Q: The target is the protein FAM136A from Trichuris, or possibly one domain of it, and the starting design is an 84-residue minibinder.

Target sequence: MADPVASKLEDAIVNLVEDIDKTHIRPLQQKMYSCASKCCSDTSGNMQSVQSCISRCSSQTEKIGAYIQAEMEKLQNRVQRCEMACQDEVQDRATSANEKPNRKMLESCIAKCADDCLRALPNFRKRIVEYIEGSN

Starting binder sequence: MDYRKEYEKILKELKEDEKELKKMPDSESVRKALKAVRKLIKQTEEALASLDDISPIRQVLTFAIVKGGLYGVWLLVNLAKANN

Predicted structure:
């Protein structure tokens, strides 16, 4: 990891994920395994009905995972749009001045994209937590 | 972080999971886990292929997405194996 701005973002995401894991994901895992254990105690069905029961136990966890992935993709698209806007702005200024694109200006603009991403993390966390708690 | 090495490690693990699941008796939980494993293999291969073509910021986010998917797949695979 050579980019200090990207490293700061990586650390923030790792911390956020570990916090949500301990407070919300691990209880969901325990609930899923408890559900599967109960399926196995039912002797009134055949082997196939037990496997179907167990398969249904992961439904809530799957929905939550899909929601988190969709939110992460939105964040990535936001960063991509920000970086594209930086490239356009730097190019427009270079064209107006009949000069080559200013590399330091581009790097500074992209660093602001990372800061924007960092500032979006509290609301990102809030939406994930609310979704998990709302699907309980 | 060396994302190329991490993606290659994830792919190796996922391909082993796919191989193991294919040997198991057919069941709804095995089919679900296998579908998820194959989807993540494809997603991880795409991330690895694009790695040098995207910014360091997007490399972080892309890896976070793959890691999130890996945790989801891991739960399904473990659930399928527990019922073998």
């Amino acid at each position: 990891m050579a980019d200090p701005v990207a490293s700061k973002l990586e650390d923030a995401i790792v911390n956020l994920v570990e916090d949500i894991d301990k407070t919300h994901i691990r209880p969901l895992q325990q609930k899923m395994y408890s559900c599967a254990s109960k399926c196995c105690s039912d002797t009134s069905g055949n082997m196939q009905s037990v496997q179907s029961c167990i398969s249904r136990c992961s439904s809530q966890t799957e929905k939550i995972g899909a929601y988190i992935q969709a939110e992460m993709e939105k964040l990535q698209n936001r960063v991509q749009r920000c970086e594209m806007a930086c490239q356009d702005e730097v190019q427009d200024r270079a064209t107006s001045a009949n000069e080559k694109p200013n590399r330091k200006m581009l790097e500074s603009c992209i660093a602001k994209c990372a800061d924007d991403c960092l500032r979006a993390l509290p609301n990102f966390r809030k939406r994930i937590v609310e979704y998990i708690e709302g699907s309980n | 972080m060396d994302y190329r090495k991490e993606y290659e490690k994830i792919l190796k693990e996922l391909k082993e999971d796919e191989k193991e699941l294919k040997k198991m008796p057919d069941s709804e939980s095995v089919r679900k886990a296998l579908k998820a494993v194959r989807k993540l293999i494809k997603q991880t291969e795409e991330a690895l292929a694009s790695l040098d073509d995207i910014s360091p910021i997007r490399q972080v986010l892309t890896f976070a997405i793959v890691k999130g998917g890996l945790y989801g797949v891991w739960l399904l695979v473990n659930l399928a194996k527990a019922n073998n």

Where is the site?

A: It lies almost entirely on helices. The binder's second helix meets a polar stretch of the target, including Q51, S55 and E62. Its third helix runs from the target's L9, M72 and V79 across to M32 and Y33. All structures and outcomes here are computed rather than measured.

Q: Taking each design against the best so far, how would you classify the effect of K32M+Q43H on affinity?

A: Detrimental, by prediction. The binder's K32 forms a salt bridge with the target's E62 and hydrogen bonds with its S55 and S58. Methionine can do neither and only rests against S55. Position 43 grazes the target's Q69 either way, so losing the lysine is the likelier cause. The starting design stays.

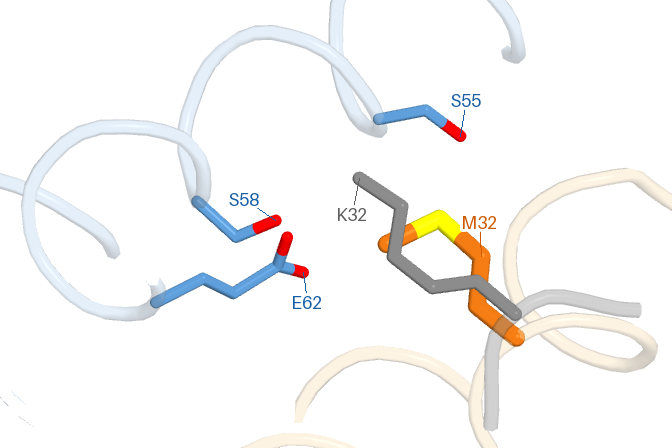
K32M near the target's S55, S58 and E62, with the old side chain gray, the new one orange and target residues blue. The close-ups each come from a single predicted structure, whose polar contacts are dashed; the description keeps to bonds found in a majority of the models.

Q: If R58Y+L76S+L79F+N83Y went into the binder, would the complex be more or less stable?

A: Less stable in the model, so none is kept. On the target, F79 adds contact with I54 and S58, Y83 moves from Q51 and I54 to Y33 and A36, and Y58 trades E83 for Q76. The small S76 loses E62, and the binder's K32 loses its hydrogen bonds to the target's S55. The losses may outweigh the new aromatic contacts, but no single mutation can be blamed.

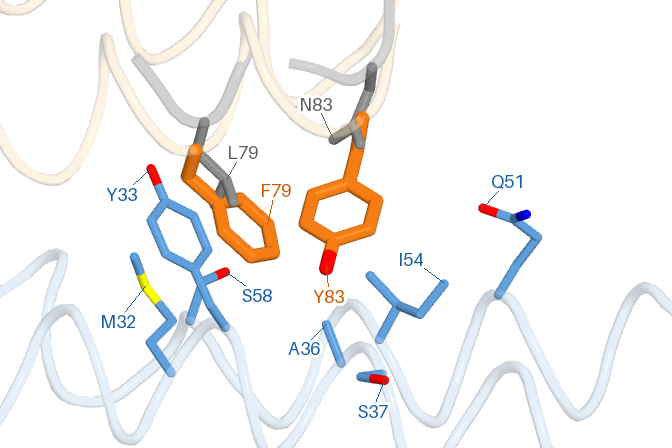
L79F and N83Y among the target's M32, Y33, A36, Q51 and I54.

Q: Does S29T favour or disfavour binding?

A: It is predicted to do neither and is not adopted. Serine hydrogen-bonds to the target's Q51, whereas threonine, with its extra methyl group, lies against the target's I54 and S55. It looks like an even trade.

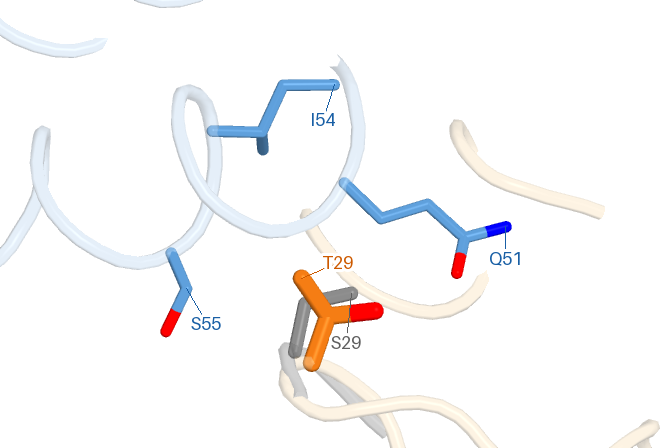
S29T beside the target's Q51, I54 and S55.

Q: Is E28M favourable or unfavourable?

A: Neither; the computed effect is neutral, and E28 stays. Methionine gives up the hydrogen bond to the target's S52 but still touches its S55, suggesting that this bond contributes little.

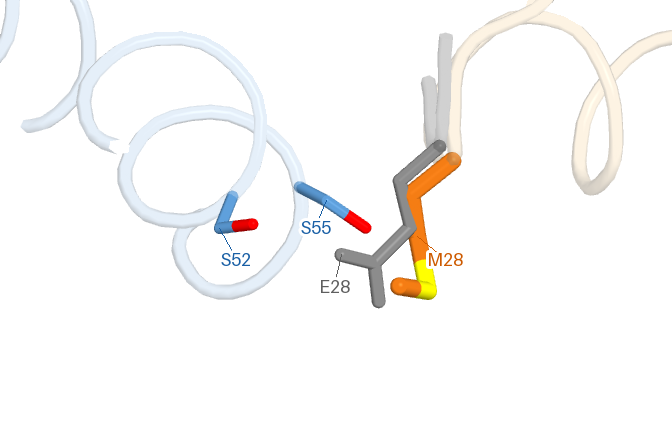
E28M next to the target's S52 and S55.

Q: Would you rate I57N as positive, negative or null for affinity?

A: Negative, the prediction says, and it is dropped. Isoleucine sits against the target's nonpolar V79 and A114. Asparagine instead hydrogen-bonds to the target's E107 and the backbone of D3, and the binder takes a different pose. Those bonds apparently cannot replace a hydrophobic anchor.

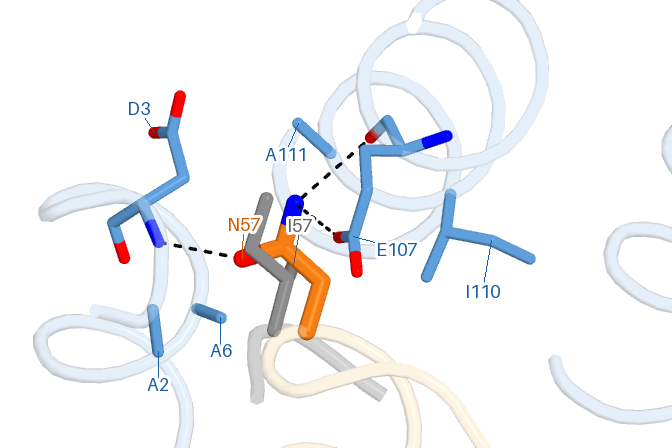
I57N with the target's D3, E107 and I110, showing the old binder laid onto the new pose.

Q: Is V60K expected to enhance or reduce affinity?

A: It is expected to reduce it greatly, so valine stays. V60 nestles against the target's A6, L9 and E10. Lysine gains a salt bridge to E10 but loses L9, and the binder's neighbouring L61 loses the target's L75. Placing a charge beside this hydrophobic patch probably costs more than the salt bridge returns.

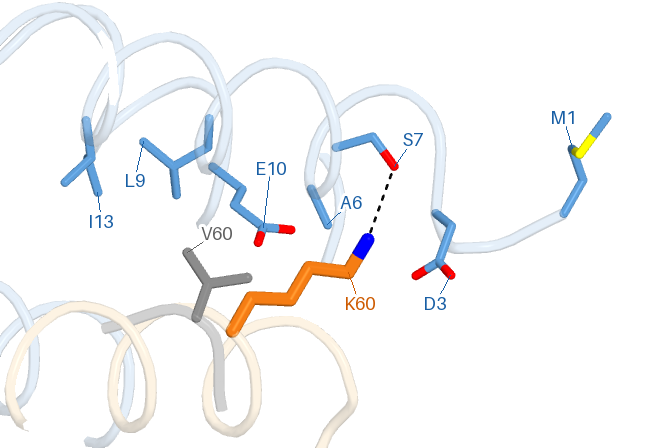
V60K near the target's A6, L9 and E10.

Q: How would you classify Y3R+S29A+S55A+L61M?

A: Strongly detrimental in the prediction, and discarded. The binder cannot be placed reliably, so its new contacts are unknown. Originally Y3, S29 and S55 hydrogen-bond to the target's E10, Q51 and E83 respectively, while L61 sits among its L9, L75, Q76, V79 and C117. Which change matters most is unresolved.

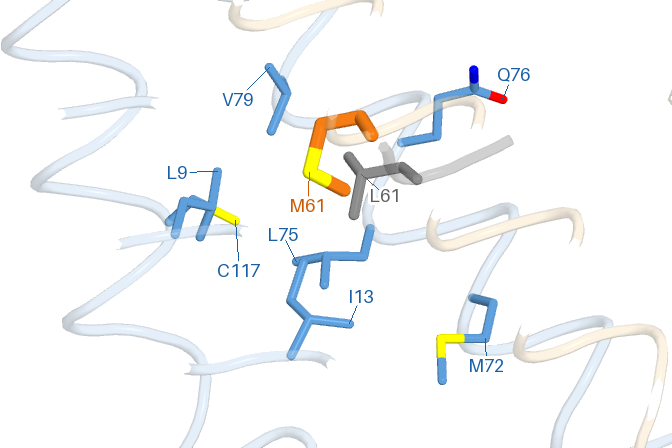
L61M with the target's L9, L75, Q76, V79 and C117.

Q: With K67A, would the complex be more or less stable?

A: More stable, as modelled, making this the best design so far. Neither lysine nor alanine holds a lasting contact with the target, so the contacts don't explain the gain. Alanine favours helices and might steady the binder's third helix, but that is conjecture.

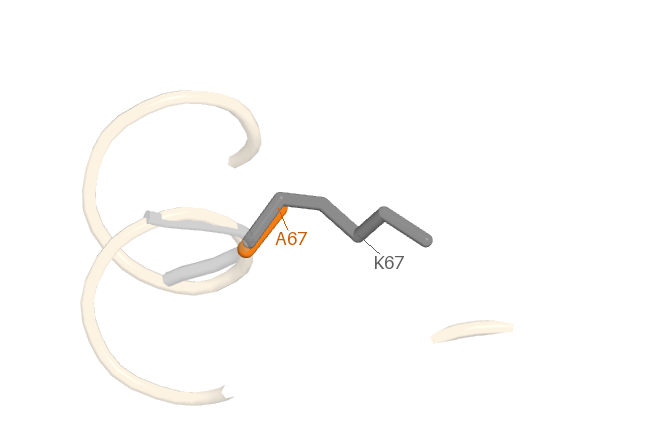
K67A, with no target residue close enough to be drawn.

Q: With K67A carried forward, does G69A favour or disfavour binding?

A: Neither, according to the model, so glycine remains. Both residues only brush the target's Q69. The binder's S27 and S29 gain hydrogen bonds to the target's Q51, without an evident overall benefit.

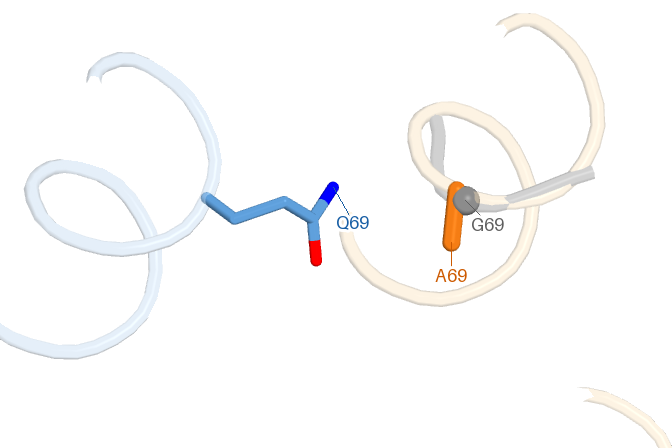
G69A opposite the target's Q69.

Q: Is K32Y+I65L favourable or unfavourable?

A: Very unfavourable by prediction, and neither is kept. Tyrosine hydrogen-bonds to the target's E62 but loses the salt bridge and the bonds to its S55. Leucine keeps the target's M72 and E73 while exchanging Q76 for Q69. The binder's L61 and L79 also lose the target's L9 and Y33, respectively. The missing lysine is again suspect, though I65L may share the cost.

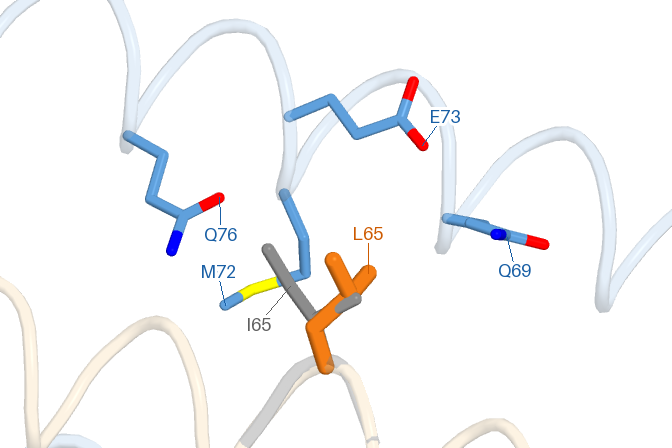
I65L alongside the target's Q69, M72, E73 and Q76.

Q: How would you rate S29T+R58I for affinity?

A: Most likely positive, on the computed result, and it becomes the best design so far. Isoleucine trades arginine's contact with the target's E83 for V79 and keeps Q80, plausibly extending the hydrophobic patch. S29 had only skimmed the target's S55, whereas T29 lies against that residue and I54 and hydrogen-bonds to Q51. The binder's S27 and E28 also gain bonds to the target's Q51 and S52. The earlier neutral S29T points toward R58I, but R58I is not seen alone.

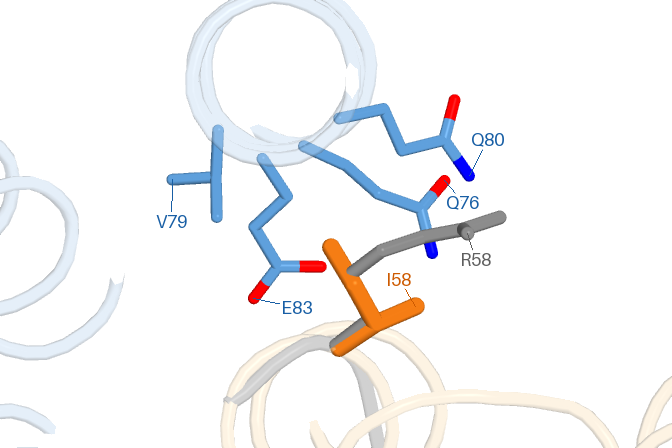
R58I beside the target's V79, Q80 and E83.

Q: Is Y71W expected to enhance or reduce affinity?

A: It is expected to do neither and is left out. Both rings touch the target's I25. Tryptophan adds T61 but loses tyrosine's hydrogen bond to Q29, and the two changes may cancel.

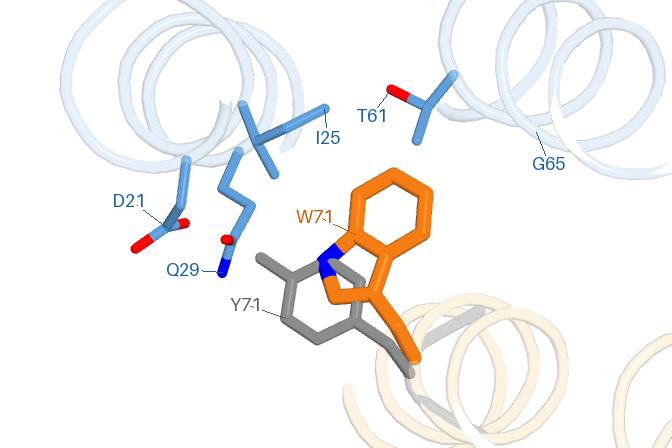
Y71W near the target's I25, Q29 and T61.

Q: How would you classify Q43K+Y71W+G72M+A82M?

A: Enhancing, by prediction, and all four enter the best design so far. Positions 72 and 82 had no lasting target contact. Now methionine 72 reaches the target's T61 and E62, and methionine 82 its A36. K43 forms a salt bridge with the target's E73, where glutamine only grazed Q69. W71 touches the target's I25 and T61, this time keeping the Q29 hydrogen bond. Filling unused space plausibly helps, though the credit belongs to the set.

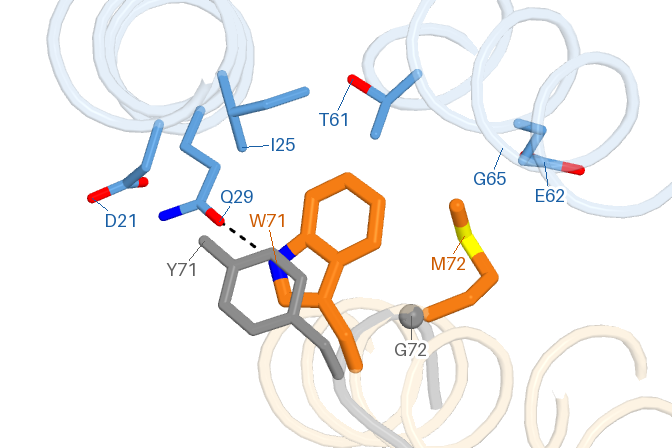
Y71W and G72M against the target's I25, Q29, T61 and E62.

Q: If K43Q+I58F went in, would the complex be more or less stable?

A: About equally stable in the model, so neither is adopted. Glutamine loses the salt bridge to the target's E73, and phenylalanine keeps the target's Q80 while swapping V79 for Q76. Unless the effects offset each other, that salt bridge is dispensable and position 58 accepts a larger nonpolar group.

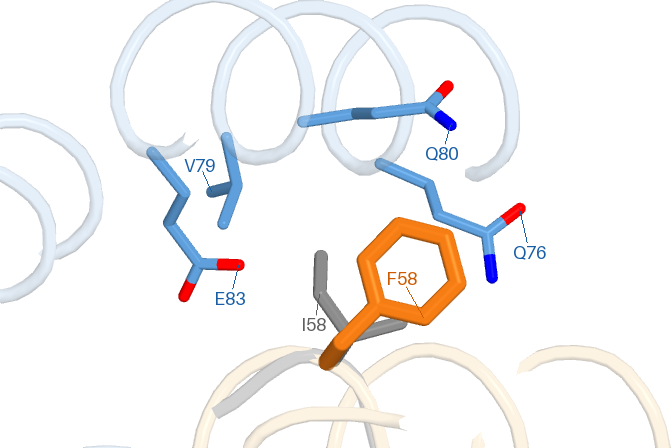
I58F with the target's Q76, V79 and Q80.

Q: Does K32L+G69S favour or disfavour binding?

A: It is predicted to disfavour binding and is set aside. Leucine touches the target's E62 but makes none of lysine's polar bonds, while S69 only skims the target's Q69, M72 and E73. The pose shifts: the binder's S27 and E28 lose their hold on the target's Q51 and S52, and T29 moves its hydrogen bond from Q51 to E62. This suggests that K32 helps position the second helix.

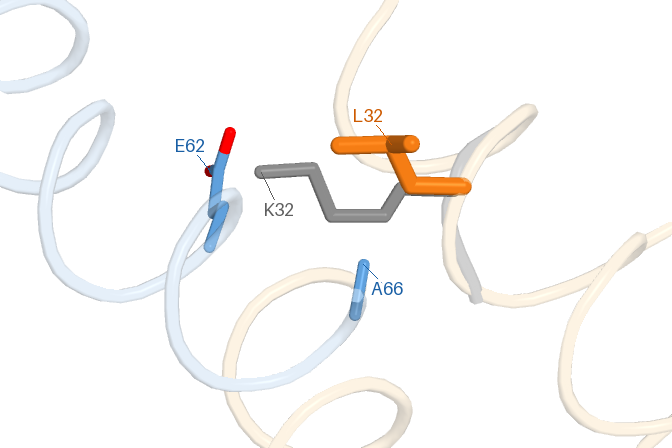
K32L near the target's E62 and A66, showing the old binder laid onto the new pose.

Q: Is E28K favourable or unfavourable?

A: Neither; it looks neutral in the prediction, and E28 stays. Like methionine, lysine loses the bond to the target's S52 and still touches its S55. Even a reversed charge seems tolerated beside these uncharged serines.

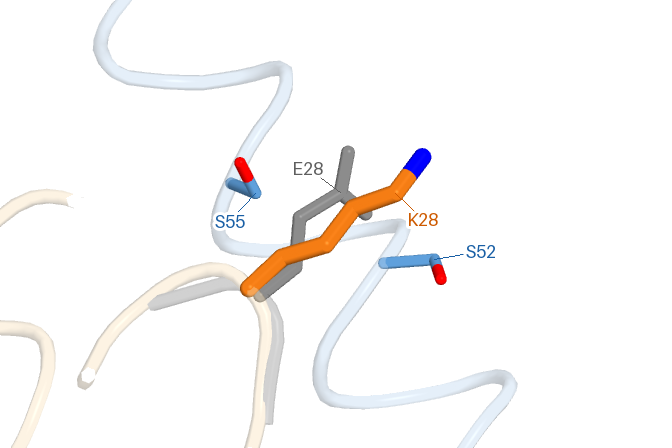
E28K beside the target's S52 and S55.

Q: How would you rate K32Y+V60L for affinity?

A: Most likely negative, as computed, so both are dropped. Tyrosine touches the target's E62 without lysine's salt bridge or hydrogen bonds. The larger leucine keeps the target's E10 and reaches I13 but loses A6 and L9. Either could contribute, though every design lacking K32 has fared worse.

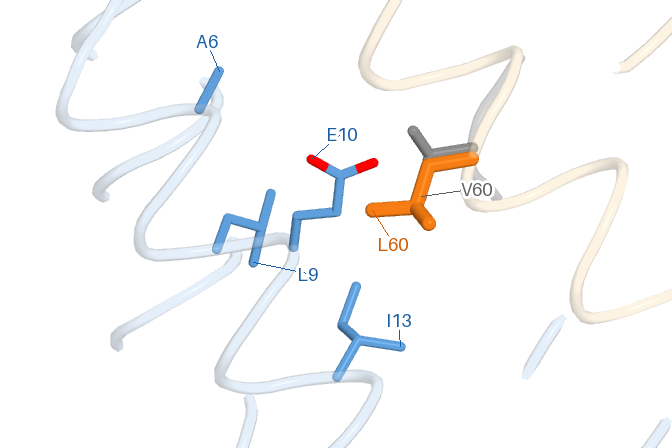
V60L among the target's A6, L9, E10 and I13.

Q: Is K43N+T62S expected to enhance or reduce affinity?

A: It is expected to do neither, and the best design so far stands. Serine keeps threonine's hydrogen bond to the target's Q76, so the hydroxyl appears sufficient. Asparagine loses the salt bridge to the target's E73, again without an evident penalty.

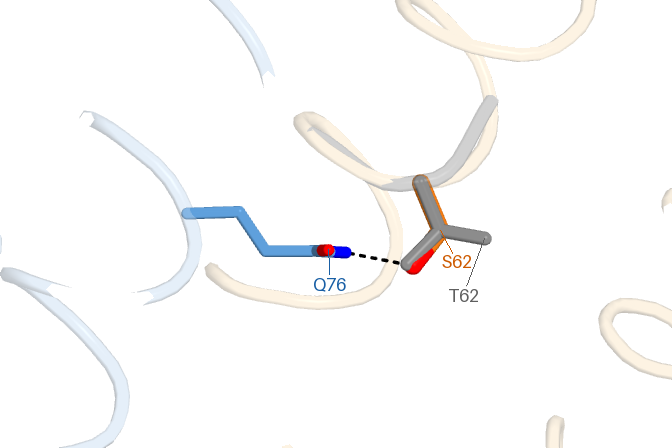
T62S next to the target's Q76.

Q: Which design is best overall?

A: The one combining S29T+Q43K+R58I+K67A+Y71W+G72M+A82M. It is predicted to bind far better than the starting design, with a confidently modelled interface.

Final binder sequence: MDYRKEYEKILKELKEDEKELKKMPDSETVRKALKAVRKLIKKTEEALASLDDISPIIQVLTFAIVAGGLWMVWLLVNLAKMNN

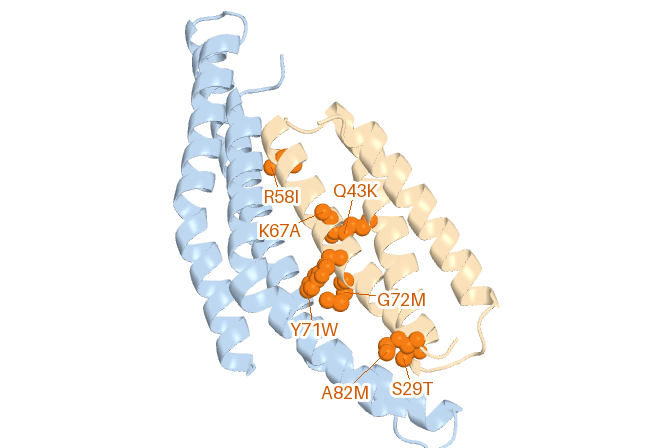
The whole final complex, with the target pale blue, the binder pale orange and side chains that differ from the start as orange spheres.

Q: What does this target want from a binder?

A: The predictions favour a hydrophobic third helix, with the binder's I57, V60 and L61 covering the target's A6, L9, V79, A114 and C117, and I65 against its M72. They disfavour asparagine at 57 and especially lysine at 60, despite the polar bonds these offer. Further along, the binder's L75 and L79 cover the target's M32 and Y33. Isoleucine at 58, tryptophan at 71 and methionines at 72 and 82 belong to improved combinations, while alanine at 67 helps without direct contact.

On the second helix, the predictions favour keeping lysine at 32, pairing with the target's E62 and hydrogen-bonding to its S55 and S58. Its methionine, tyrosine and leucine replacements all appear in poorer designs, though always alongside another mutation. Small hydroxyl side chains suit binder positions 29 and 62, while 28 and 43 appear tolerant. The main thing to avoid is trading a well-seated hydrophobic contact for a new polar bond.